# Side-chain replacements in a minibinder against CutA

The binder covered a surface of the divalent-cation tolerance protein CutA, from Rhodobacterales, formed mainly by helices and their neighboring loops. Aspartates lay at one edge, the helices offered alanines and leucines, and a loop presented a proline and a tyrosine. A tryptophan on a strand completed the site.

Target sequence: MPLVAFLVNCPDADTADAIADALIAARLVACSNRHAPIRSRYRWQGEIETAEEHPLLLKTRPDLADRVEAEIARLHPYDVPPILRMTMQANAAYLDWIAAETTA

Starting minibinder, 92 residues: GKSLRELIEAEGADASPARRAELKAAFKERFKDRPFHLALYRARDGEPRFALIVRDPDGRYLPDEASSPTGVYTIKIKTAEELFAVLEELLR

Structure prediction before any mutation:
């Protein structure tokens, strides 16, 4: 009876909000948490790059996880979006709430 | 003064974070009554790219699109010229 969370880095806050709002309105996720901007470092074409990114945490039922990941990938502007999936335990009342908010 | 097209063409490729925020704010103001959002990012080939995110659950702007679980669509765009061509089509 776990939940599934996705951590998705976005290029700006409005992109993160657009993805989150789309998924919440469709009841594919129960909620989102947009975290403070972060400083990302990564290798790109042989060089170490630095970028500001906006992490988006999304929570849903395990049986929706594949559908949610596919939709995040479809909506995300990056060519290779960073979509991390985590299986998490939580208190029963919170899990019940997530199930209620992801049921049409 | 510079048009939104001229501003994006001059700044979008290598714009600083502050300039990108300014360009996105100008876009948001110009299209404030439309369900469009502009994202700027750098693709794997190092080139700047645009993405236009369109909320269209009723098919007002993209009536021929296949079903979407959310009614939201992302159009990935290589150039400022393509961006404004896409916007022109959506607003027809």
């Amino acid at each position: 009876m776990p939940l599934v969370a996705f951590l998705v880095n976005c290029p700006d806050a409005d992109t993160a909000d657009a993805i989150a709002d789309a998924l919440i309105a469709a009841r594919l996720v129960a909620c989102s948490n947009r975290h403070a901007p972060i400083r990302s470092r990564y290798r790109w074409q042989g060089e170490i790059e630095t970028a500001e990114e906006h992490p988006l945490l999304l929570k849903t039922r395990p049986d929706l996880a594949d559908r949610v990941e596919a939709e995040i990938a479809r909506l995300h502007p990056y060519d290779v979006p960073p979509i991390l999936r985590m299986t998490m335990q939580a208190n029963a009342a919170y899990l019940d709430w997530i199930a209620a908010e992801t049921t049409a | 003064g510079k048009s939104l097209r001229e501003l994006i063409e001059a700044e979008g490729a290598d714009a600083s974070p502050a300039r990108r925020a300014e360009l996105k704010a100008a876009f948001k103001e110009r299209f404030k009554d439309r369900p469009f959002h502009l994202a700027l990012y750098r693709a794997r080939d190092g080139e700047p790219r645009f993405a236009l995110i369109v909320r269209d659950p009723d098919g007002r702007y993209l009536p021929d699109e296949a079903s979407s679980p959310t009614g939201v669509y992302t159009i990935k765009i290589k150039t400022a010229e393509e961006l404004f061509a896409v916007l022109e089509e959506l607003l027809r």

All structures and binding outcomes described here were computational estimates, and none was measured.

In the starting model, the binder's Tyr41, Ala51 and Lys76 gathered around target Pro77, while its Val72 rested against target Ala22 and Leu75. Lys24 and Lys28, in the binder's second helix, formed salt bridges with target Asp12 and Asp14, respectively. Every replacement was made in the binder, on the best design so far.

## Design 1: arginine 55 to leucine

Changing arginine 55 to leucine gave a poorer predicted binder than the starting design. Neither side chain at this second-strand position kept a contact with the target. Elsewhere, binder His37 shifted from target Asp14 toward Ala18, and binder Ile53 reached target Thr15, but these movements did not clearly explain the decline. Arginine stayed.

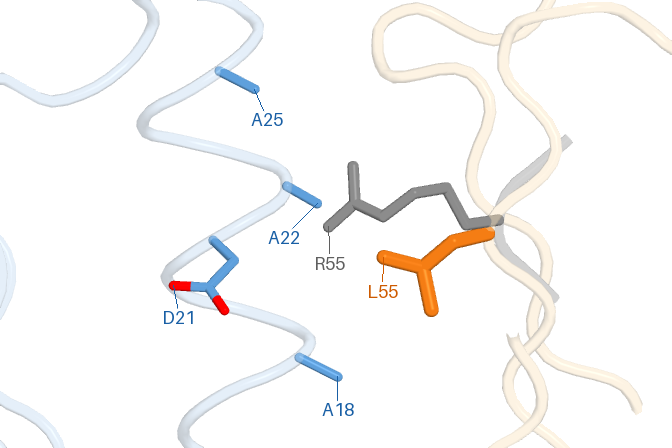
Arginine 55 to leucine is shown near target Ala18, Asp21, Ala22 and Ala25, with the old side chain gray, the new one orange and target residues blue. In every panel, a dashed line is a polar contact in that particular model; the discussion ignores those that don't recur across predictions.

## Design 2: lysine 28 to methionine

Replacing lysine 28 with methionine left the modelled interface about as good as before. The uncharged side chain gave up the salt bridge to target Asp14, but binder Lys24, a helical turn away, took it over and may have compensated. The replacement was not kept.

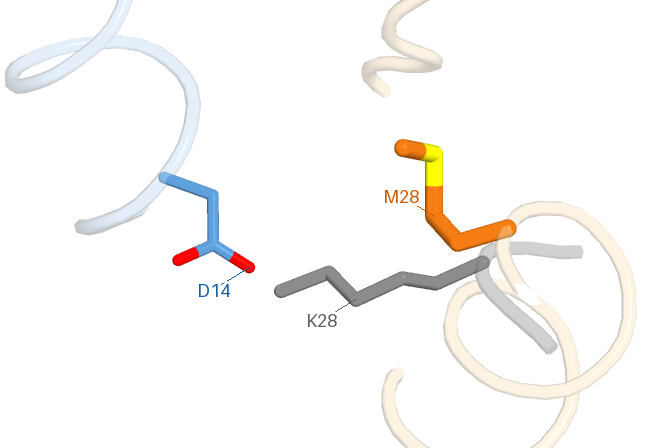
Lysine 28 to methionine is shown beside target Asp14.

## Design 3: arginine 44 to proline and proline 69 to tyrosine

With arginine 44 changed to proline and proline 69 to tyrosine, both in loops, the modelled interface deteriorated. Binder Arg44 had lain against target Trp44, Asp79 and Val80. Proline lost Val80, and its backbone hydrogen bond went to target Gln45 instead of Trp44. Binder position 69 left target Glu71 for Ala26 and Leu28. Adding or removing a proline can reshape a loop, so either replacement could have been responsible. Both were dropped.

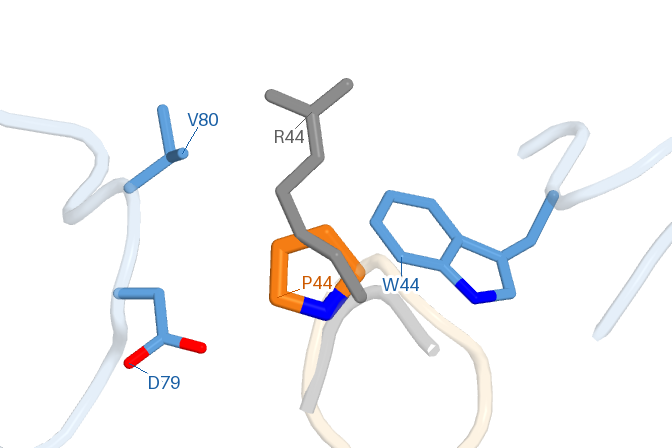
Arginine 44 to proline is shown with target Trp44, Asp79 and Val80.

## Design 4: alanine 39 to tyrosine

Alanine 39 to tyrosine made the design far less likely to bind, by the model. The alanine, in the first strand, had only grazed target Asp12, Thr15 and Pro77. With tyrosine, the binder could not be placed reliably on the target. A large ring probably did not fit the space available to a methyl group, and the starting design remained the best so far.

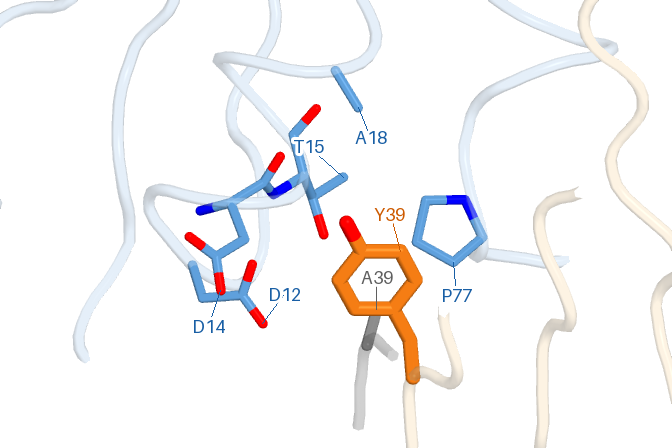
Alanine 39 to tyrosine is shown among target Asp12, Asp14, Thr15, Ala18 and Pro77.

## Design 5: alanine 15 to glycine

The modelled interface improved when alanine 15 became glycine. This loop position had no lasting contact with the target in either form, although binder His37 gained a hydrogen bond to target Asp12. Glycine permits backbone angles that alanine disfavors, so the benefit may have come indirectly through the loop's shape. Gly15 was carried forward.

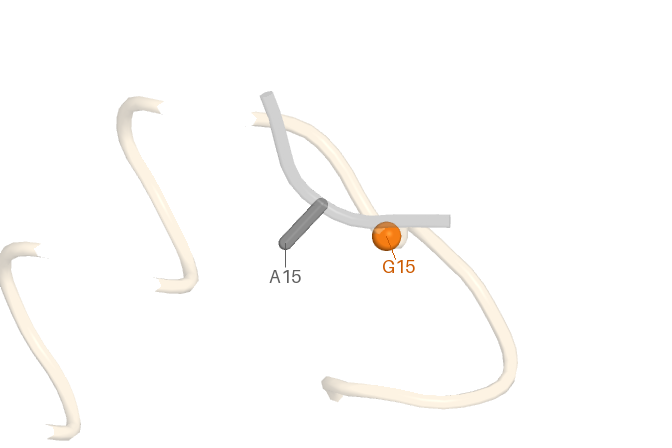
Alanine 15 to glycine is shown, with no target residue near enough to draw.

## Design 6: arginine 20 to lysine and arginine 34 to lysine

Changing both arginine 20 and arginine 34 to lysine produced a poorer predicted binder. Position 20, in the second helix, and position 34, in a loop, kept their positive charge, and neither engaged the target consistently before or after. The hydrogen bond from binder His37 to target Asp12 disappeared, but the decline could not be assigned to either replacement. The pair was discarded.

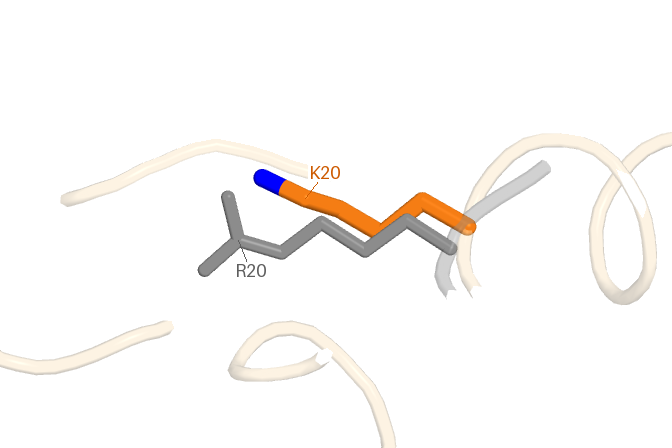
Arginine 20 to lysine is shown, with no target residue within drawing range.

## Design 7: alanine 51 to aspartate

Alanine 51 to aspartate caused the modelled interface to deteriorate sharply. From the second strand, alanine had nestled against target Pro77, whereas aspartate hardly reached it. A carboxylate is costly to remove from water, and a proline ring offers it no polar partner, which probably accounted for the result. Binder His37 also lost hydrogen bonds to target Asp12 and the Thr15 backbone. New salt bridges elsewhere did not rescue the design, and alanine stayed.

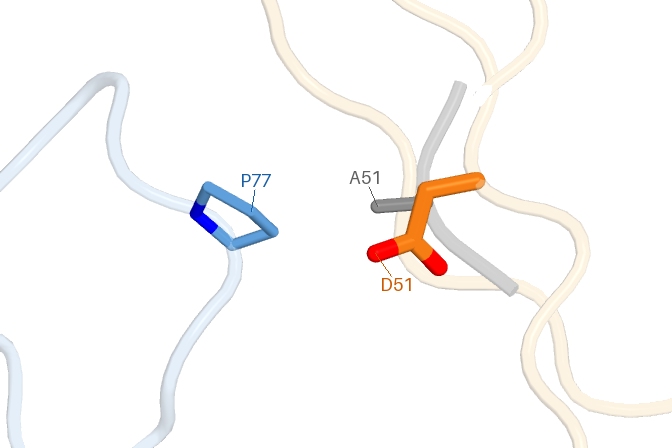
Alanine 51 to aspartate is shown next to target Pro77.

## Design 8: glutamate 11 to phenylalanine and tyrosine 41 to phenylalanine

Together, glutamate 11 to phenylalanine and tyrosine 41 to phenylalanine yielded a better predicted binder. Position 11, in the first helix, made no stable target contact in either form. In the first strand, Phe41 kept its ring against target Pro77 and Tyr78 but, lacking the hydroxyl, lost the hydrogen bond to the Pro77 backbone.

Binder Arg20 gained a hydrogen bond to the backbone of target Pro11, while binder His37 and Ile53 lost some contacts. This comparison alone could not show which replacement helped. Both joined Gly15 in the best design so far.

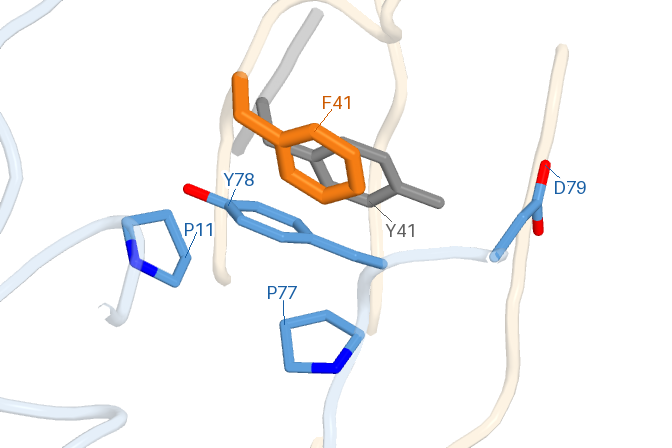
Tyrosine 41 to phenylalanine is shown with target Pro11, Pro77, Tyr78 and Asp79.

## Design 9: phenylalanine 41 to tyrosine

Returning phenylalanine 41 to tyrosine left the design about equally likely to bind, by the model. The hydrogen bond to the backbone of target Pro77 came back, and the ring contacts persisted. The hydroxyl therefore seemed to matter little, perhaps because its bond only repaid the cost of leaving water. This hinted that binder Phe11 had contributed to the preceding gain, though the contacts did not show how. Phe41 was retained.

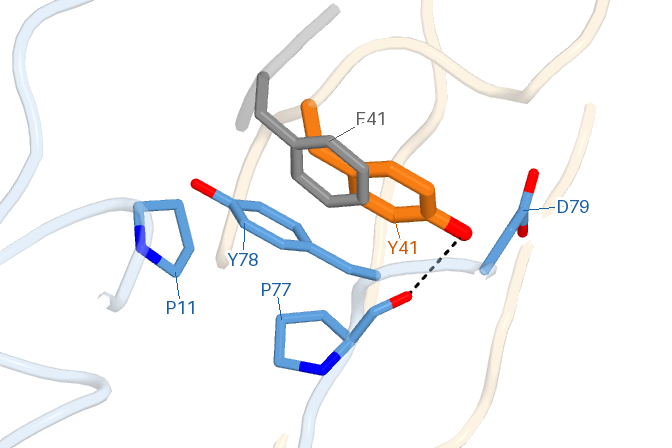
Phenylalanine 41 to tyrosine is shown with target Pro11, Pro77, Tyr78 and Asp79.

## Design 10: valine 72 to aspartate

A poorer predicted binder resulted from changing valine 72 to aspartate. This third-strand position kept its backbone hydrogen bond to target Arg74 and still met target Ala22, but it lost target Leu75. A charged group probably suited this nonpolar patch less well than valine's methyl groups did. Valine stayed.

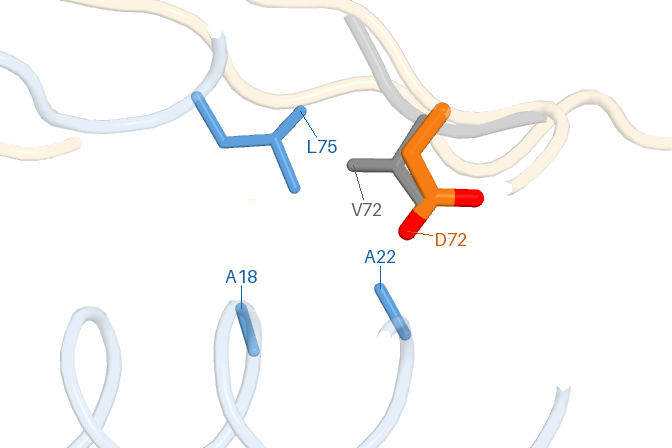
Valine 72 to aspartate is shown against target Ala18, Ala22 and Leu75.

## Design 11: lysine 24 to tyrosine and arginine 44 to glycine

Combining lysine 24 to tyrosine with arginine 44 to glycine made little difference to predicted binding. Binder Lys24 had formed salt bridges with target Asp12 and Asp14, while tyrosine leaned on the former and hydrogen-bonded to the latter. Binder Gly44 lost the backbone hydrogen bond to target Trp44 and only brushed that residue. Neither original side chain appeared indispensable, although opposing effects could have cancelled. The pair was not adopted.

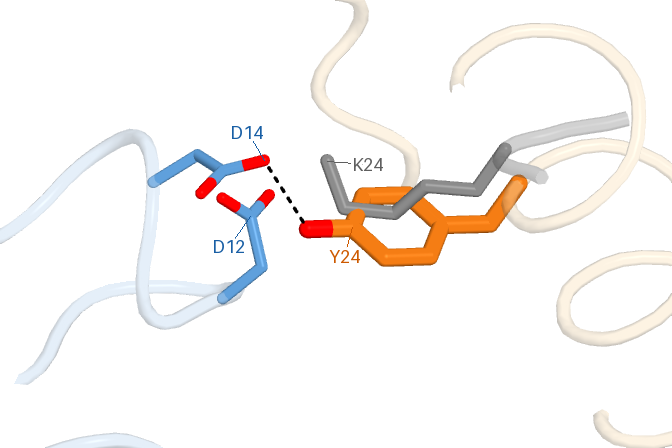
Lysine 24 to tyrosine is shown beside target Asp12 and Asp14.

## Design 12: phenylalanine 41 to methionine

The modelled interface held roughly level when phenylalanine 41 became methionine. The flexible side chain preserved the contacts with target Pro77 and Tyr78 and also reached target Pro11, whose backbone lost its hydrogen bond from binder Arg20. Since tyrosine, phenylalanine and methionine fared alike, nonpolar bulk seemed more important here than an aromatic ring. Phe41 remained.

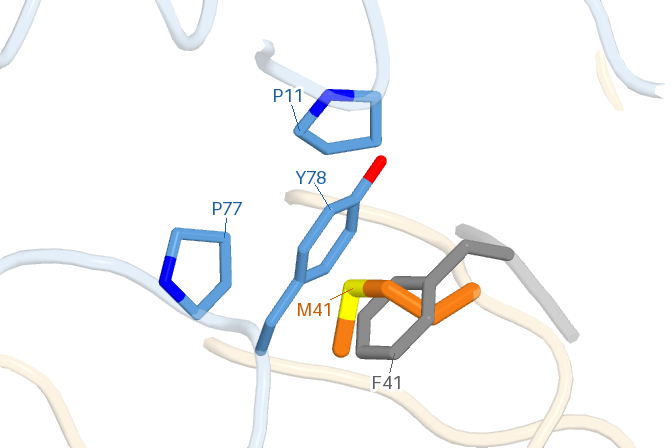
Phenylalanine 41 to methionine is shown with target Pro11, Pro77 and Tyr78.

## Design 13: alanine 51 to isoleucine

Alanine 51 to isoleucine gave a much poorer predicted binder. Isoleucine still touched target Pro77, but binder Ala39 lost its contact with that proline, as though the branched side chain had wedged the surfaces apart. Taken with the aspartate result, this suggested that position 51 needed to be small, and that being nonpolar was not enough. Alanine was kept.

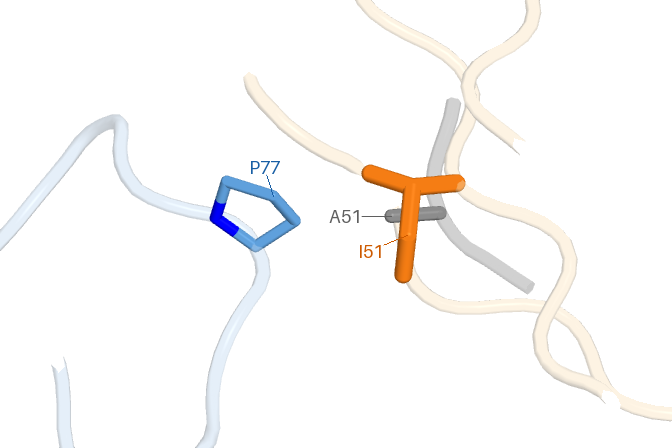
Alanine 51 to isoleucine is shown next to target Pro77.

## Design 14: lysine 76 to methionine

By the model, changing lysine 76 to methionine made the design less likely to bind. Both side chains reached from the third strand to lie against target Pro77, but only lysine hydrogen-bonded to the backbone of target Tyr78. Methionine resembles lysine's hydrocarbon stem without its amino tip, so the missing bond was a plausible cause. Lysine stayed.

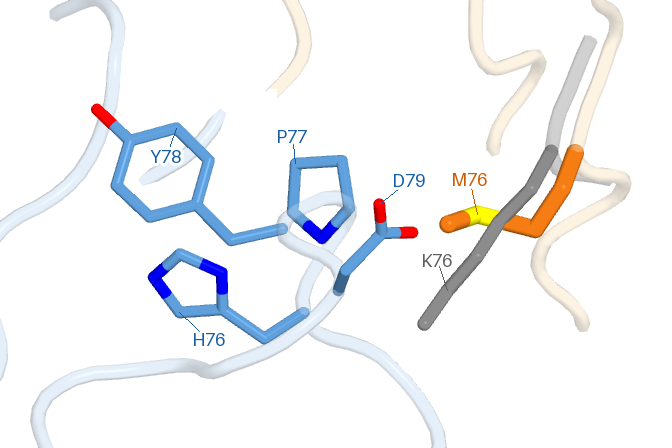
Lysine 76 to methionine is shown along target His76, Pro77, Tyr78 and Asp79.

## Design 15: valine 72 to isoleucine

With valine 72 changed to isoleucine, the modelled interface deteriorated. Contacts with target Ala22 and Leu75 survived, as did the backbone hydrogen bond to target Arg74, and binder Thr74 newly touched target Pro77. The contacts thus offered no clear explanation, although the extra carbon may have strained a close fit. The replacement was dropped.

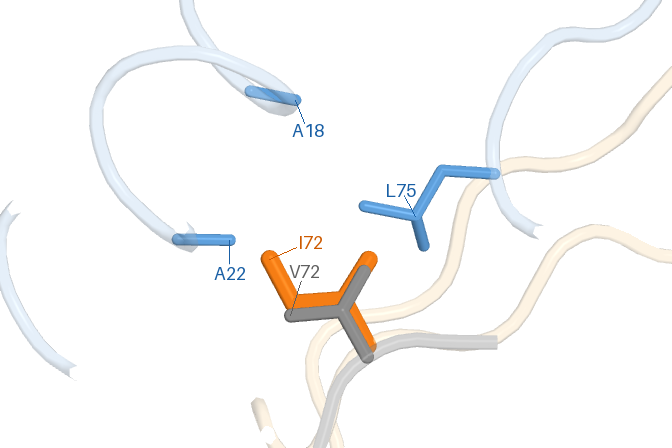
Valine 72 to isoleucine is shown against target Ala18, Ala22 and Leu75.

## Design 16: glycine 46 to valine and lysine 76 to histidine

Glycine 46 to valine, paired with lysine 76 to histidine, left the design far less likely to bind, by the model. Gly46, in the binder's second strand, had skimmed target Trp44, and valine found no lasting contact. Binder His76 stayed against target Pro77 but, like methionine, lost the bond to the backbone of target Tyr78. Valine may also have restricted a backbone shape open to glycine. The effects could not be separated, and neither replacement was kept.

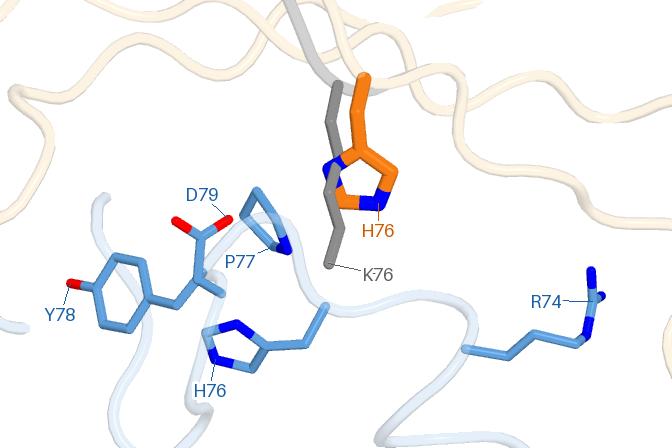
Lysine 76 to histidine is shown with target Arg74, His76, Pro77, Tyr78 and Asp79.

## Design 17: arginine 20 to lysine

Arginine 20 to lysine produced a better predicted binder. Lysine preserved the hydrogen bond to the backbone of target Pro11 and added a salt bridge with target Asp12, while binder Ala39 settled against target Thr15. The shorter side chain may have placed its charge where it could serve both partners.

The same replacement had been part of the decline in design 6. There it came with a change at position 34, in a binder that lacked Phe11 and Phe41 and whose position 20 did not engage the target, so either the companion or the background could explain the difference. Lys20 was carried forward.

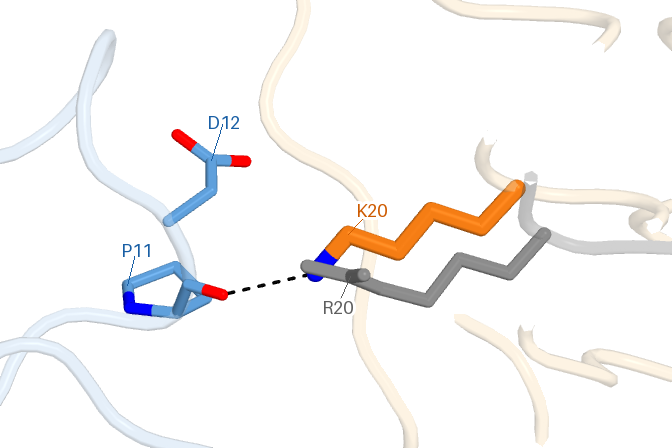
Arginine 20 to lysine is shown beside target Pro11 and Asp12.

## Design 18: leucine 38 to tyrosine

The modelled interface deteriorated after leucine 38 was changed to tyrosine. This first-strand leucine had made no consistent target contact, and tyrosine came only marginally within reach of target Asp12 and Thr15. Meanwhile, binder Lys24 no longer pressed against target Asp12, nor binder Ala39 against target Thr15. The larger side chain may have unsettled its neighbors while adding little itself. Leucine stayed.

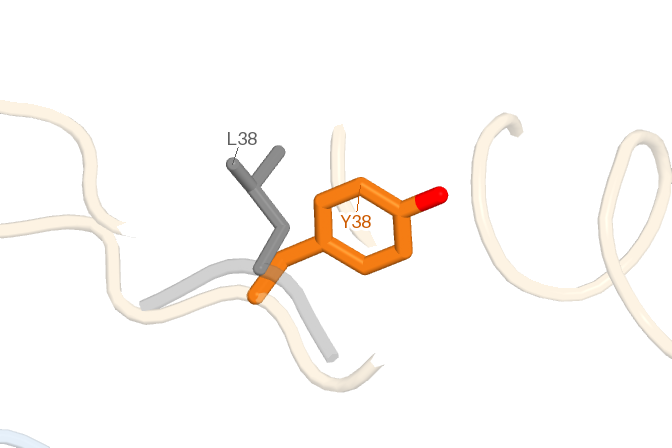
Leucine 38 to tyrosine is shown, with no target residue close enough to draw.

## Design 19: phenylalanine 41 to aspartate and valine 72 to aspartate

Changing both phenylalanine 41 and valine 72 to aspartate gave a far poorer predicted binder. Binder Phe41 had covered target Pro11, Pro77 and Tyr78, of which aspartate retained only Tyr78. Binder Asp72 kept valine's contacts but set a charge against nonpolar residues, and binder Lys20 lost its salt bridge to target Asp12. The drop was larger than with Asp72 alone in an earlier background, suggesting an added cost at position 41. Both replacements were discarded.

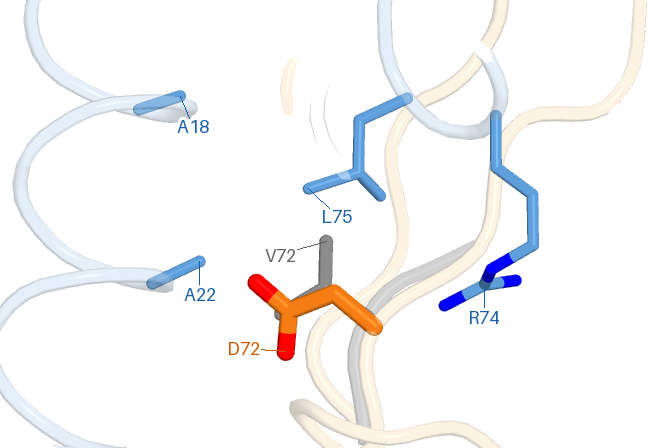
Valine 72 to aspartate is shown with target Ala18, Ala22, Arg74 and Leu75.

## The resulting binder

Design 17 was the best overall, a far better predicted binder than the start, with a confidently modelled interface. It carried glutamate 11 to phenylalanine, alanine 15 to glycine, arginine 20 to lysine and tyrosine 41 to phenylalanine.

Final sequence: GKSLRELIEAFGADGSPARKAELKAAFKERFKDRPFHLALFRARDGEPRFALIVRDPDGRYLPDEASSPTGVYTIKIKTAEELFAVLEELLR

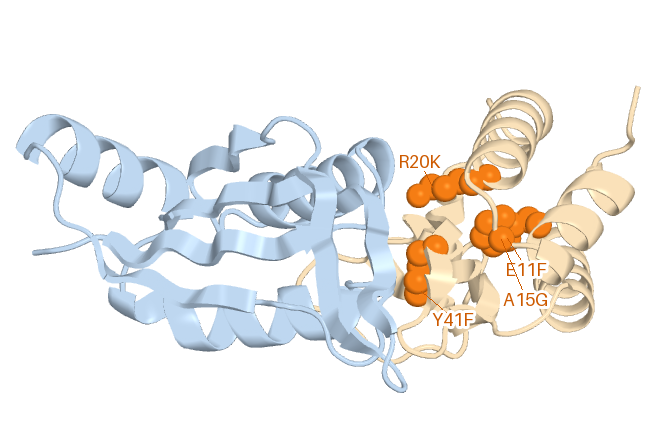
The whole final complex is shown with the target pale blue, the binder pale orange and the side chains that differ from the start as orange spheres.

## What the predictions favored against CutA

The predictions favored a close fit around target Pro77. That meant small side chains at binder positions 39 and 51, where alanine served, and a large, mostly nonpolar one at position 41, where phenylalanine, tyrosine and methionine were comparable. Lysine was preferred at binder position 76, probably because it could both lie along the proline and bond to the backbone of target Tyr78. Against target Ala22 and Leu75, binder Val72 outperformed both a charged and a larger replacement.

At the acidic edge, the best model placed binder Lys20 and Lys24 against target Asp12, while the charge at binder position 28 appeared dispensable. Away from the interface, the predictions favored Gly15 and possibly Phe11 in the binder.

The changes to avoid, by these predictions, were added bulk at binder positions 38, 39, 51 and 72, aspartate facing the target's nonpolar patches, and loss of the amino tip of binder Lys76.